The target is S-adenosylmethionine decarboxylase proenzyme, from Bacteria candidate phyla.

Target sequence: MEQSTPIINHFVALIRLAGVDDWGNLASNLAESLIQKLNLTVIKSDSHNFSPHGETRVYLLSQSHLAIHTWPEDGVMHVDLVTCSEANLGQFEEGVRPDFLREKIIDLQARKV

Starting binder sequence: GKSVDDRYLDLLFEQDEVFSEFPSPEPYFEAHEEYSVLITEIARVRASLRAQGASEEEARRELAPYFRALREANAEMAERVRALREAREAAS

Predicted starting complex, target first:
């Protein structure tokens, strides 16, 4: 890794939600919206469900990863994005507020690590 | 055999499974900060290997020590999460 070291950004968000009726597609829908908005390239993805209702969904990107975890019992979703894209914190924060979710967000904390 | 990317994906799931056991949301942010140096180093090495057109065998060799470090970090974090849960139970 000589001169061409990419700049890696690490963003995390904690999102509190109310009124979610179907958590089953929430992580995938958010991830797809964020991937499109930030022009991320997905290599592969997978998901695991936890008892009783939580989900972890991970997207391996060309230069990093996106992970989303849901806690339906707590009304919380957690987003972890590590990327070489030129996105900044503001773009990440707006990316985790897509129109289909915006009305349900009661609190959102995002930061660049 | 399992590709480098499949092995990395497995380790990221293992990391997230450990994180899912935190008893509150605040440690989630702190845990990501502790992992950030290693995760960004893995990302840089992986990006460089892809840009070079490295073979699967070369990528596996170059990333092996990083994958070992990530597995060890996951194991260490799992012990810390267990201790945090026990401390909270003792305090309540």
């Amino acid at each position: 890794m000589e001169q061409s070291t990419p700049i890696i950004n690490h963003f995390v968000a904690l999102i509190r939600l109310a009124g979610v009726d179907d958590w089953g597609n929430l992580a995938s829908n958010l991830a797809e919206s964020l991937i499109q908005k930030l022009n991320l390239t997905v290599i592969k993805s997978d998901s695991h469900n936890f008892s009783p209702h939580g989900e972890t969904r991970v997207y391996l990107l060309s230069q990093s990863h996106l992970a989303i975890h849901t806690w339906p019992e707590d009304g919380v979703m957690h987003v972890d994005l590590v990327t070489c894209s030129e996105a900044n914190l503001g773009q990440f924060e707006e990316g985790v507020r897509p129109d289909f979710l915006r009305e349900k967000i009661i609190d959102l904390q995002a930061r660049k690590v | 055999g399992k590709s480098v990317d499949d092995r990395y994906l497995d380790l990221l799931f293992e990391q997230d499974e450990v994180f899912s056991e935190f008893p509150s949301p605040e440690p989630y942010f702190e845990a990501h900060e502790e992992y950030s140096v290693l995760i960004t180093e893995i990302a840089r090495v992986r990006a460089s290997l892809r840009a070079q057109g490295a073979s699967e065998e070369e990528a596996r060799r170059e990333l092996a020590p990083y994958f070992r470090a990530l597995r060890e970090a996951n194991a260490e974090m799992a012990e810390r999460v267990r201790a945090l849960r026990e401390a909270r139970e003792a305090a309540s």

All structures and binding outcomes described here were predicted by computer, and none was measured in an experiment.

## Mutant 1: Y28M

Y28M, in the binder's second helix, was predicted to bind better than the starting design. Tyr28 had rested against the target's Trp71 and His78, and Met28 kept both while also reaching His69. A flexible, sulfur-containing chain may fit among these rings more easily than a rigid tyrosine. This mutant became the working design.

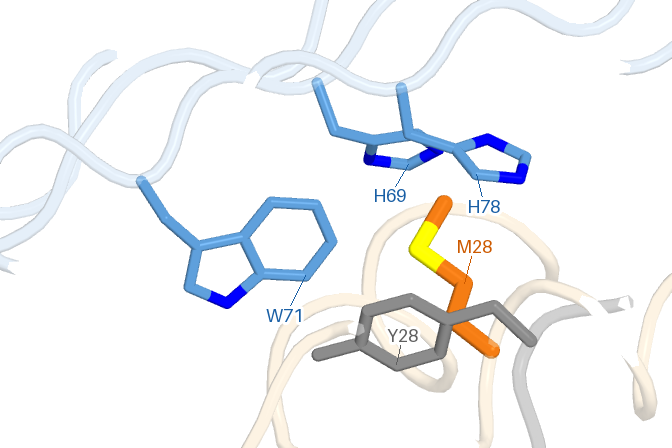
Y28M beside the target's His69, Trp71 and His78, with the old side chain in gray, the new one in orange and target residues in blue. These views use one predicted model apiece and draw its polar contacts as dashes; a bond that most other predictions lack is treated as absent in the text.

## Mutant 2: F13L+E33H

With F13L+E33H, one mutation in each interface helix, predicted binding was worse. Phe13 had covered the target's Ser47, His48, Thr56 and Val58, whereas Leu13 touched Asp46 and Val58. His33 stayed near the target's Val113 but replaced the salt bridge from Glu33 to Arg111 with a hydrogen bond. Reduced coverage or the lost charge pair could have been responsible, and neither mutation was kept.

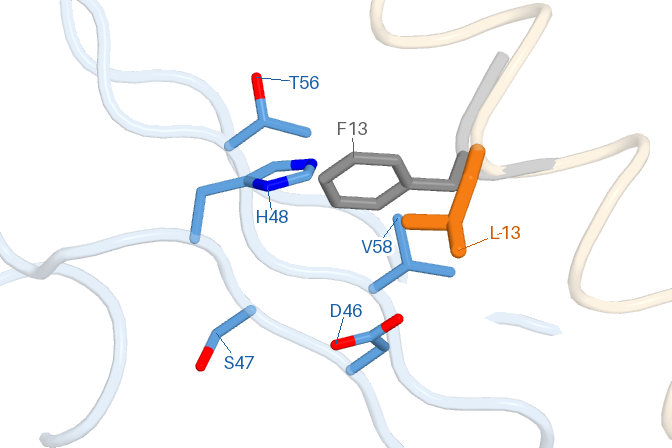
F13L with the target's Asp46, Ser47, His48, Thr56 and Val58.

## Mutant 3: D5F

D5F, early in the first helix, was predicted to bind far worse than the working design. Asp5 had touched the target's Leu60, and Phe5 added Ile43, a seemingly good hydrophobic match. Farther away, however, the binder's Met28 lost the target's His69, amid other shifts. The ring may have disturbed how the binder sat, though the contacts did not account for so large a drop.

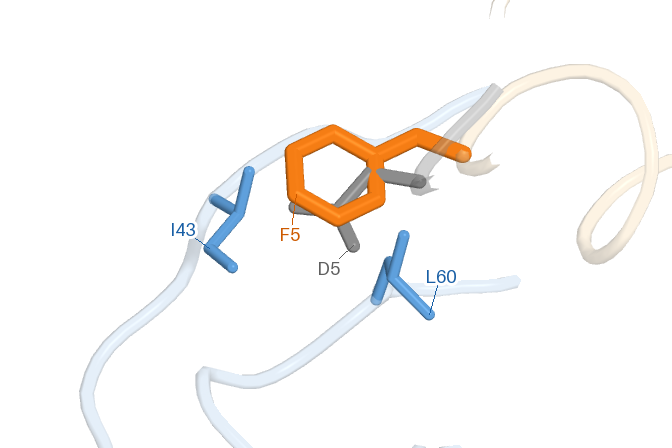
D5F with the target's Ile43 and Leu60.

## Mutant 4: E17Q

E17Q, in the first helix, left predicted binding about the same. Glu17 and Gln17 both lay against the target's Phe50. The two side chains have nearly the same shape, so the negative charge appeared to contribute little. The working design kept Glu17.

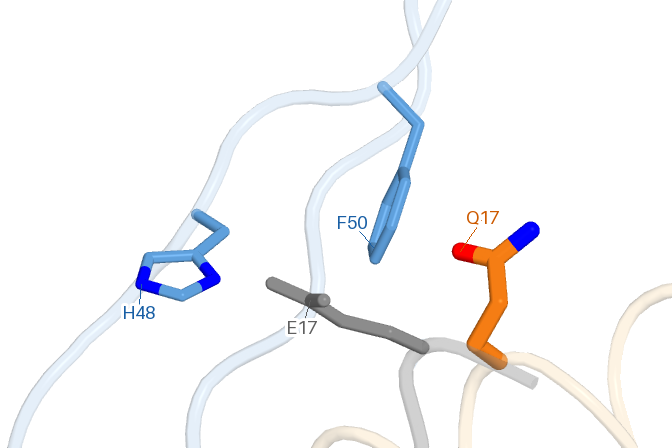
E17Q with the target's His48 and Phe50.

## Mutant 5: F13Y+D16N

The first-helix pair F13Y+D16N was predicted to bind about as well as the working design. Tyr13 retained the target's Ser47 and His48 but gave up Thr56 and Val58. Asn16 preserved the hydrogen bond that Asp16 had made to the target's His69, while its other contact moved from Thr56 to Val58. An amide could apparently stand in for the acid in this pairing. Neither mutation was carried forward.

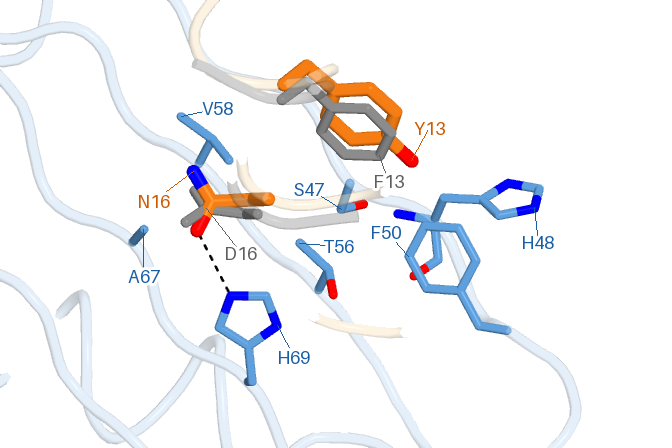
F13Y+D16N with the target's Ser47, His48, Phe50, Thr56, Val58 and His69.

## Mutant 6: E17L+S20L

E17L+S20L, toward the end of the first helix, was predicted to bind worse. Leu17 met the target's Phe50 as Glu17 had. Ser20 had only grazed the target's His69 and Trp71, while Leu20 pressed against both and against Phe50. Meanwhile the binder's Met28 lost Trp71, suggesting competition for the same surface, although the two leucines were not tested separately. Both were dropped.

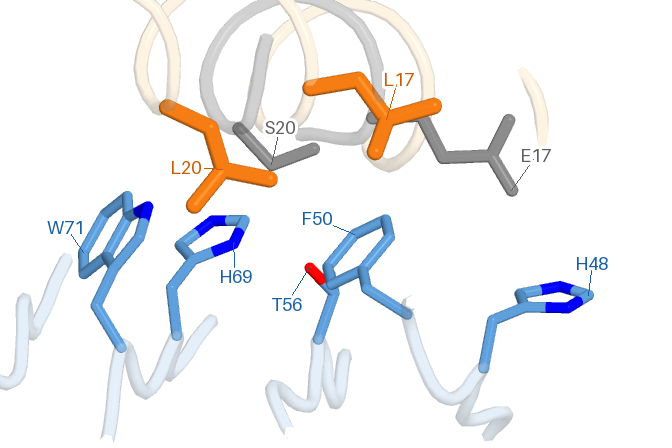
E17L+S20L with the target's Phe50, His69 and Trp71.

## Mutant 7: R44L

Predicted binding worsened with R44L, in the second helix. Arg44 had stretched along the target's Thr5, Pro6 and Ile8 and donated a hydrogen bond to the Pro6 backbone. Leu44 touched only Ile8. Mutant 5 had lost that hydrogen bond without a penalty, so the shorter reach along this loop probably mattered too. Arg44 stayed.

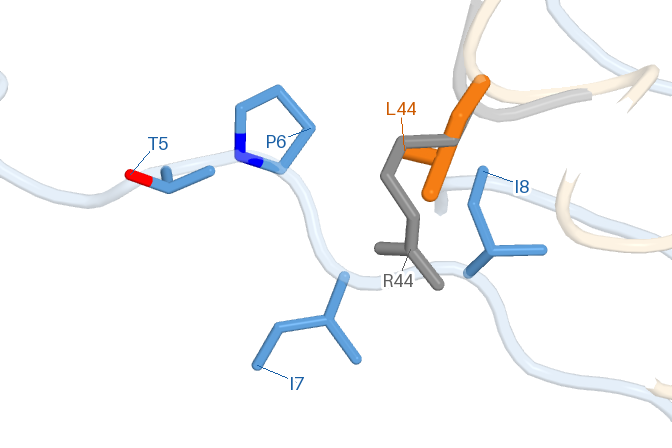
R44L with the target's Thr5, Pro6, Ile7 and Ile8.

## Mutant 8: L9F+F13V

L9F+F13V, about a turn apart in the first helix, was predicted to bind better. Leu9 had touched the target's Lys44 and Val58, and Phe9 extended this to Ser45, Asp46 and Leu60. Val13 gave up the broad footprint of Phe13 and merely brushed the target's Asp46. In effect, the aromatic ring moved along the helix, where its flat face may have suited the target's strands better, perhaps using room freed by valine. Both mutations entered the working design.

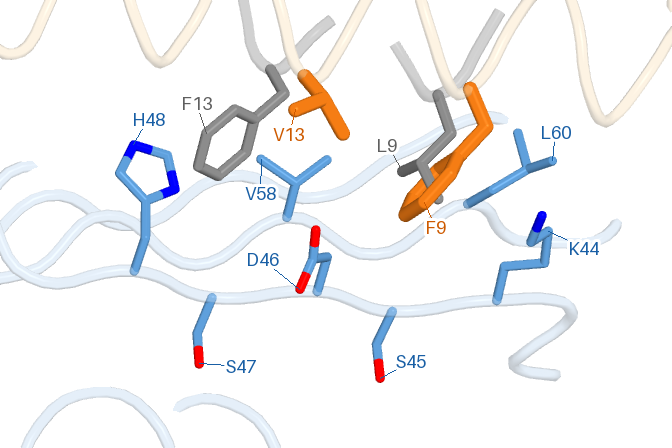
L9F+F13V with the target's Lys44, Ser45, Asp46, His48, Val58 and Leu60.

## Mutant 9: P23N+R46E

For P23N+R46E, the prediction was far worse binding. In the loop between the binder's helices, Pro23 had scarcely met the target's Trp71, whereas Asn23 lay against it and hydrogen-bonded to Asp74. In the second helix, Glu46 lost the hydrogen bonds from Arg46 to the backbone of the target's Leu61 and Ser62. A carboxylate cannot donate to backbone carbonyls, which plausibly explained the decline, but removing proline might also have loosened the binder's loop. The pair was discarded.

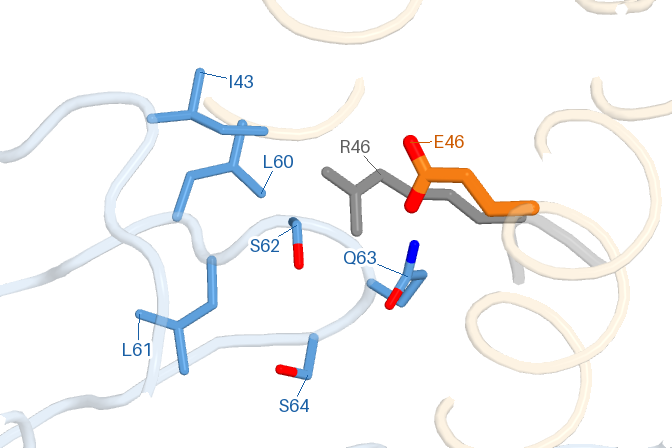
R46E with the target's Leu60, Leu61, Ser62 and Gln63.

## Mutant 10: R44K+R46L

R44K+R46L, both in the second helix, was predicted to bind worse. Lys44 lay along the target's Thr5, Pro6 and Ile8 but lacked arginine's hydrogen bond to the Pro6 backbone. Leu46 lost the bonds to the target's Leu61 and Ser62 and only skimmed Gln63. Together with mutant 9, this suggested that the target's backbone favored arginine's long reach and hydrogen-bond donors, though position 46 was never changed alone. Both arginines were retained.

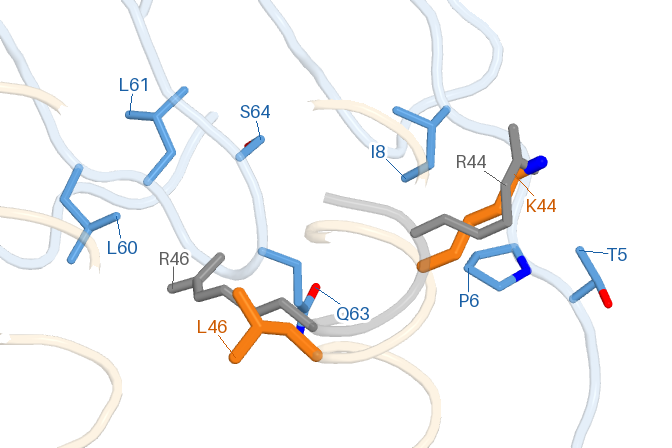
R44K+R46L with the target's Thr5, Pro6, Ile8, Leu61 and Gln63.

## Mutant 11: R50L

R50L, farther along the second helix, led to worse predicted binding. Arg50 had made only glancing contact with the target's Ile43 and Ser62, and Leu50 just brushed Ser62. Such light contacts explained little. Arg50 did hydrogen-bond to the Ser62 backbone in several other models, including the starting design, so leucine may have removed an intermittent bond. It was not adopted.

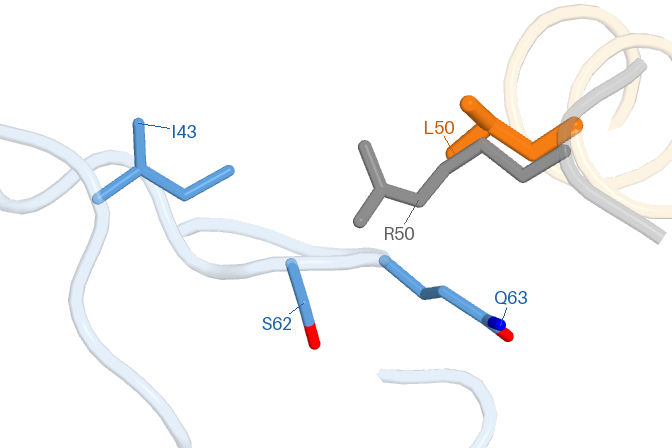
R50L with the target's Ile43, Ser62 and Gln63.

## Mutant 12: E17R

Predicted binding was essentially unchanged by E17R. This first-helix position now faced the target's His48, which Glu17 and Arg17 both touched. With E17Q, the result suggested that a long polar side chain served here whatever its charge. Glu17 remained.

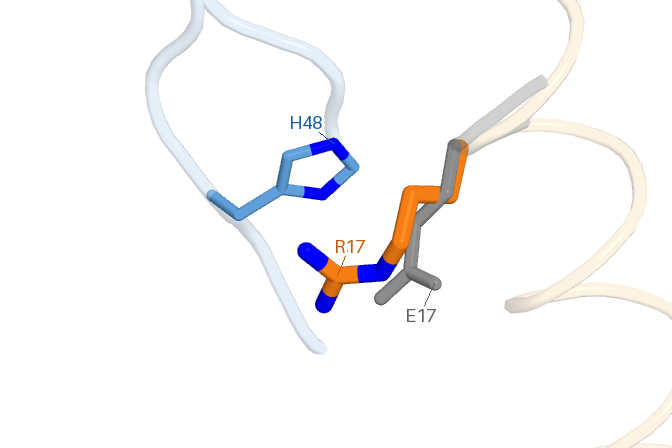
E17R with the target's His48.

## Mutant 13: A43R

A43R, in the second helix, was predicted to bind far worse. Ala43 had sat against the target's Ile8, but with Arg43 the binder could not be placed reliably on the target, leaving no new contacts to interpret. Most likely the helix approached too closely here to accommodate a long, charged side chain. The working design kept alanine.

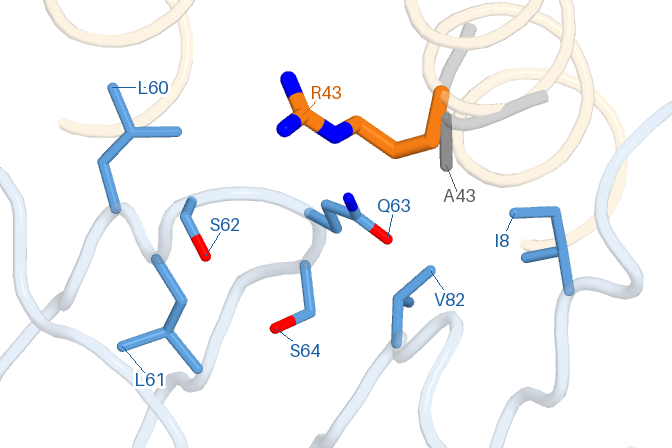
A43R with the target's Ile8, Leu61, Ser62, Gln63 and Val82.

## Mutant 14: L12V

The first-helix mutation L12V made predicted binding far worse. Leu12 and Val12 both touched the target's His65, so the local contacts did not explain the loss. Valine is shorter and less favorable in helices, and may have filled the space poorly or shifted the helix; the binder's Asp5 did lose contact with the target's Leu60. Leu12 was kept.

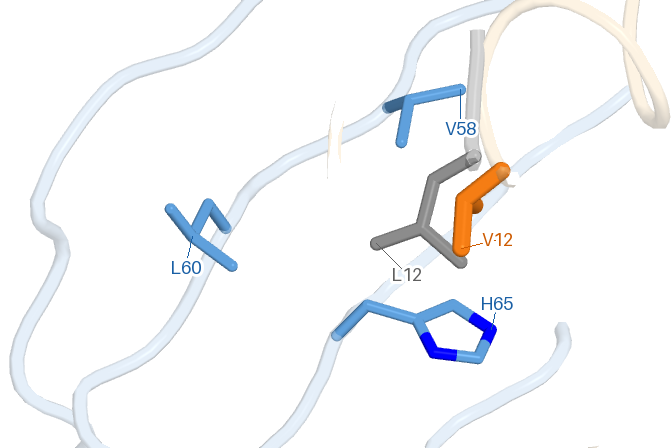
L12V with the target's Val58, Leu60 and His65.

## Mutant 15: F29I

F29I, in the second helix, made no appreciable difference to predicted binding. Phe29 had contacted the target's Val12, Leu14, His78 and Arg111, whereas Ile29 kept only Leu14 and His78. The ring's wider coverage therefore seemed dispensable. The working design was unchanged.

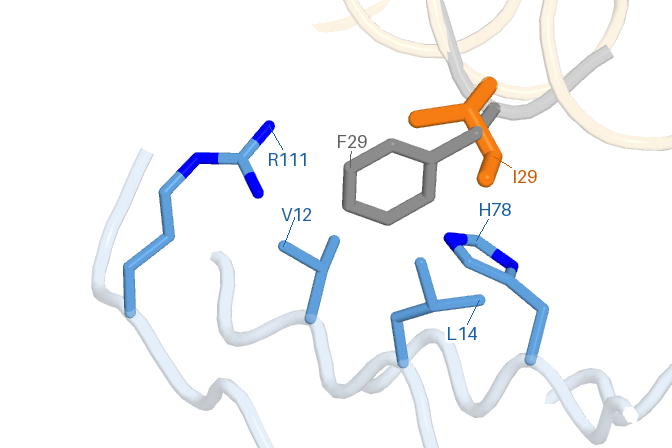
F29I with the target's Val12, Leu14, His78 and Arg111.

## Mutant 16: D5N+F22L

D5N+F22L was predicted to bind about the same. In the first helix, Asn5 touched the target's Leu60 just as Asp5 had. In the connecting loop, Phe22 had been at the fringe of the target's Trp71, and Leu22 was similarly marginal to Trp71 and His53. Considered with D5F, this hinted that small size or polarity mattered more than charge at position 5. Neither mutation was taken up.

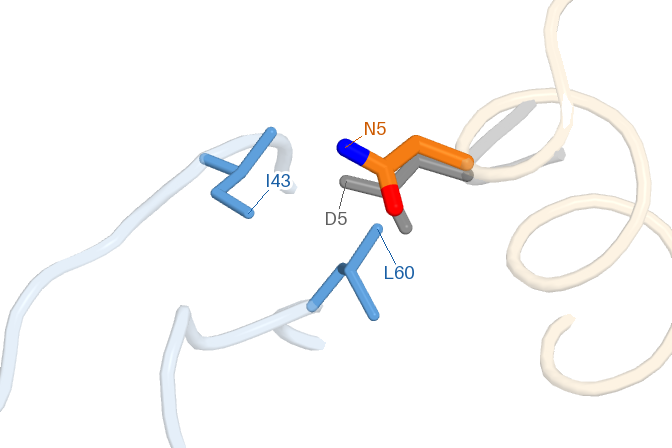
D5N with the target's Ile43 and Leu60.

## Mutant 17: F29Q

With F29Q, in the second helix, the binder was predicted to bind better. Gln29 gave up the contacts of Phe29 with the target's Leu14 and Arg111, kept Val12 and His78, and added a hydrogen bond to His78. Since isoleucine had also shrunk the footprint without any benefit, the gain probably came from pairing an amide with the histidine ring. F29Q joined the working design.

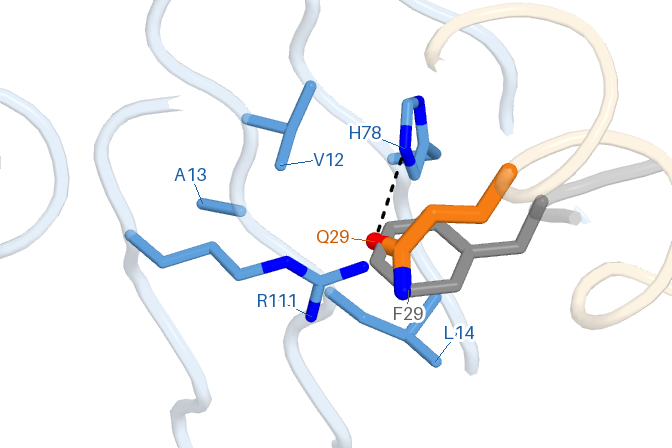
F29Q with the target's Val12, Leu14, His78 and Arg111.

## Mutant 18: D6N

D6N, near the start of the first helix, was predicted to bind far worse. Asp6 had formed a salt bridge with the target's Lys44. Asn6 made no consistent contact, and the whole binder adopted a different position on the target. Because the substitution removed the charge while preserving size, the salt bridge appeared important for locating the binder. Asp6 was retained.

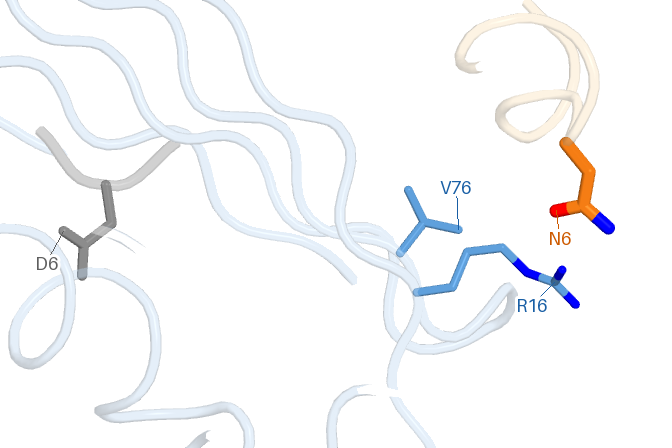
D6N, with the previous binder superimposed on the new pose, and the target's Arg16 and Val76.

## Mutant 19: F9V

F9V, in the first helix, gave worse predicted binding. Val9 still touched the target's Lys44 and Leu60 but lost Ser45, Asp46 and Val58, which Phe9 had covered. The binder's Leu12 and Val13 picked up Val58, apparently without compensating. This supported a role for the large ring at position 9, although it did not establish what F13V had contributed in mutant 8. Phe9 stayed.

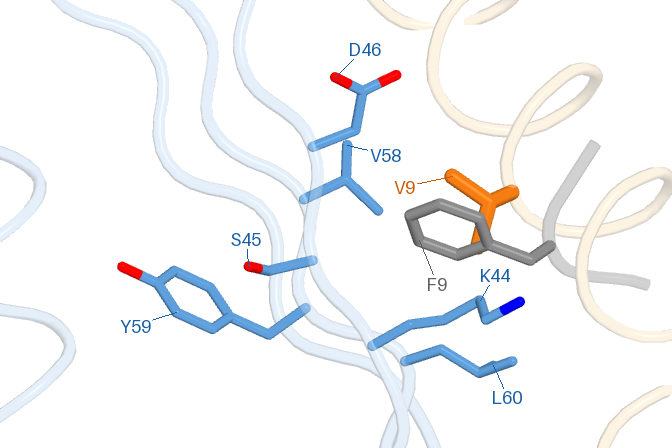
F9V with the target's Lys44, Ser45, Asp46, Val58 and Leu60.

## The final design

The best design overall was mutant 17, carrying L9F+F13V+Y28M+F29Q. It was predicted to bind far better than the starting design, and its interface was modelled with confidence.

Final binder sequence: GKSVDDRYFDLLVEQDEVFSEFPSPEPMQEAHEEYSVLITEIARVRASLRAQGASEEEARRELAPYFRALREANAEMAERVRALREAREAAS

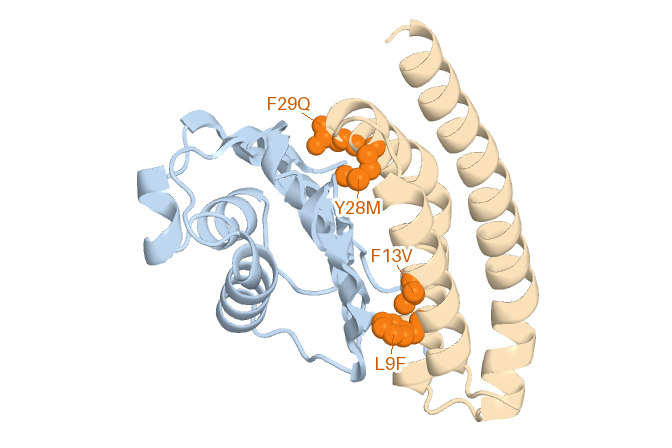
The final complex, with the target in pale blue, the binder in pale orange and side chains that differ from the start as orange spheres.

## What the predictions favored

On the binder's first helix, the predictions favored an acid at position 6 to pair with the target's Lys44, and leucine at 12 against His65. They also favored an aromatic ring at 9, accompanied by valine at 13, spread over the target's Lys44 to Asp46, Val58 and Leu60. Small polar residues suited binder positions 5 and 16, while 17 tolerated long polar residues of any charge.

On the second helix, they favored flexible methionine at 28 among the target's His69, Trp71 and His78, and glutamine at 29 to hydrogen-bond with His78. Position 43 appeared to need a small side chain against the target's Ile8. Arginines at 44 and 50 suited the target's loops around Pro6 and Ser62. With less certainty, since they were changed only in pairs, the predictions also supported Arg46 beside the target's Leu61 and Ser62 backbone and Glu33 opposite Arg111.

The changes to avoid, by these predictions, were neutralizing the binder's Asp6, shortening Phe9 or Leu12, putting bulk at positions 5 or 43, and replacing the interface arginines with leucine. Extra hydrophobic contact alone was no guarantee of improvement, as D5F and E17L+S20L both added contacts yet were predicted to bind worse.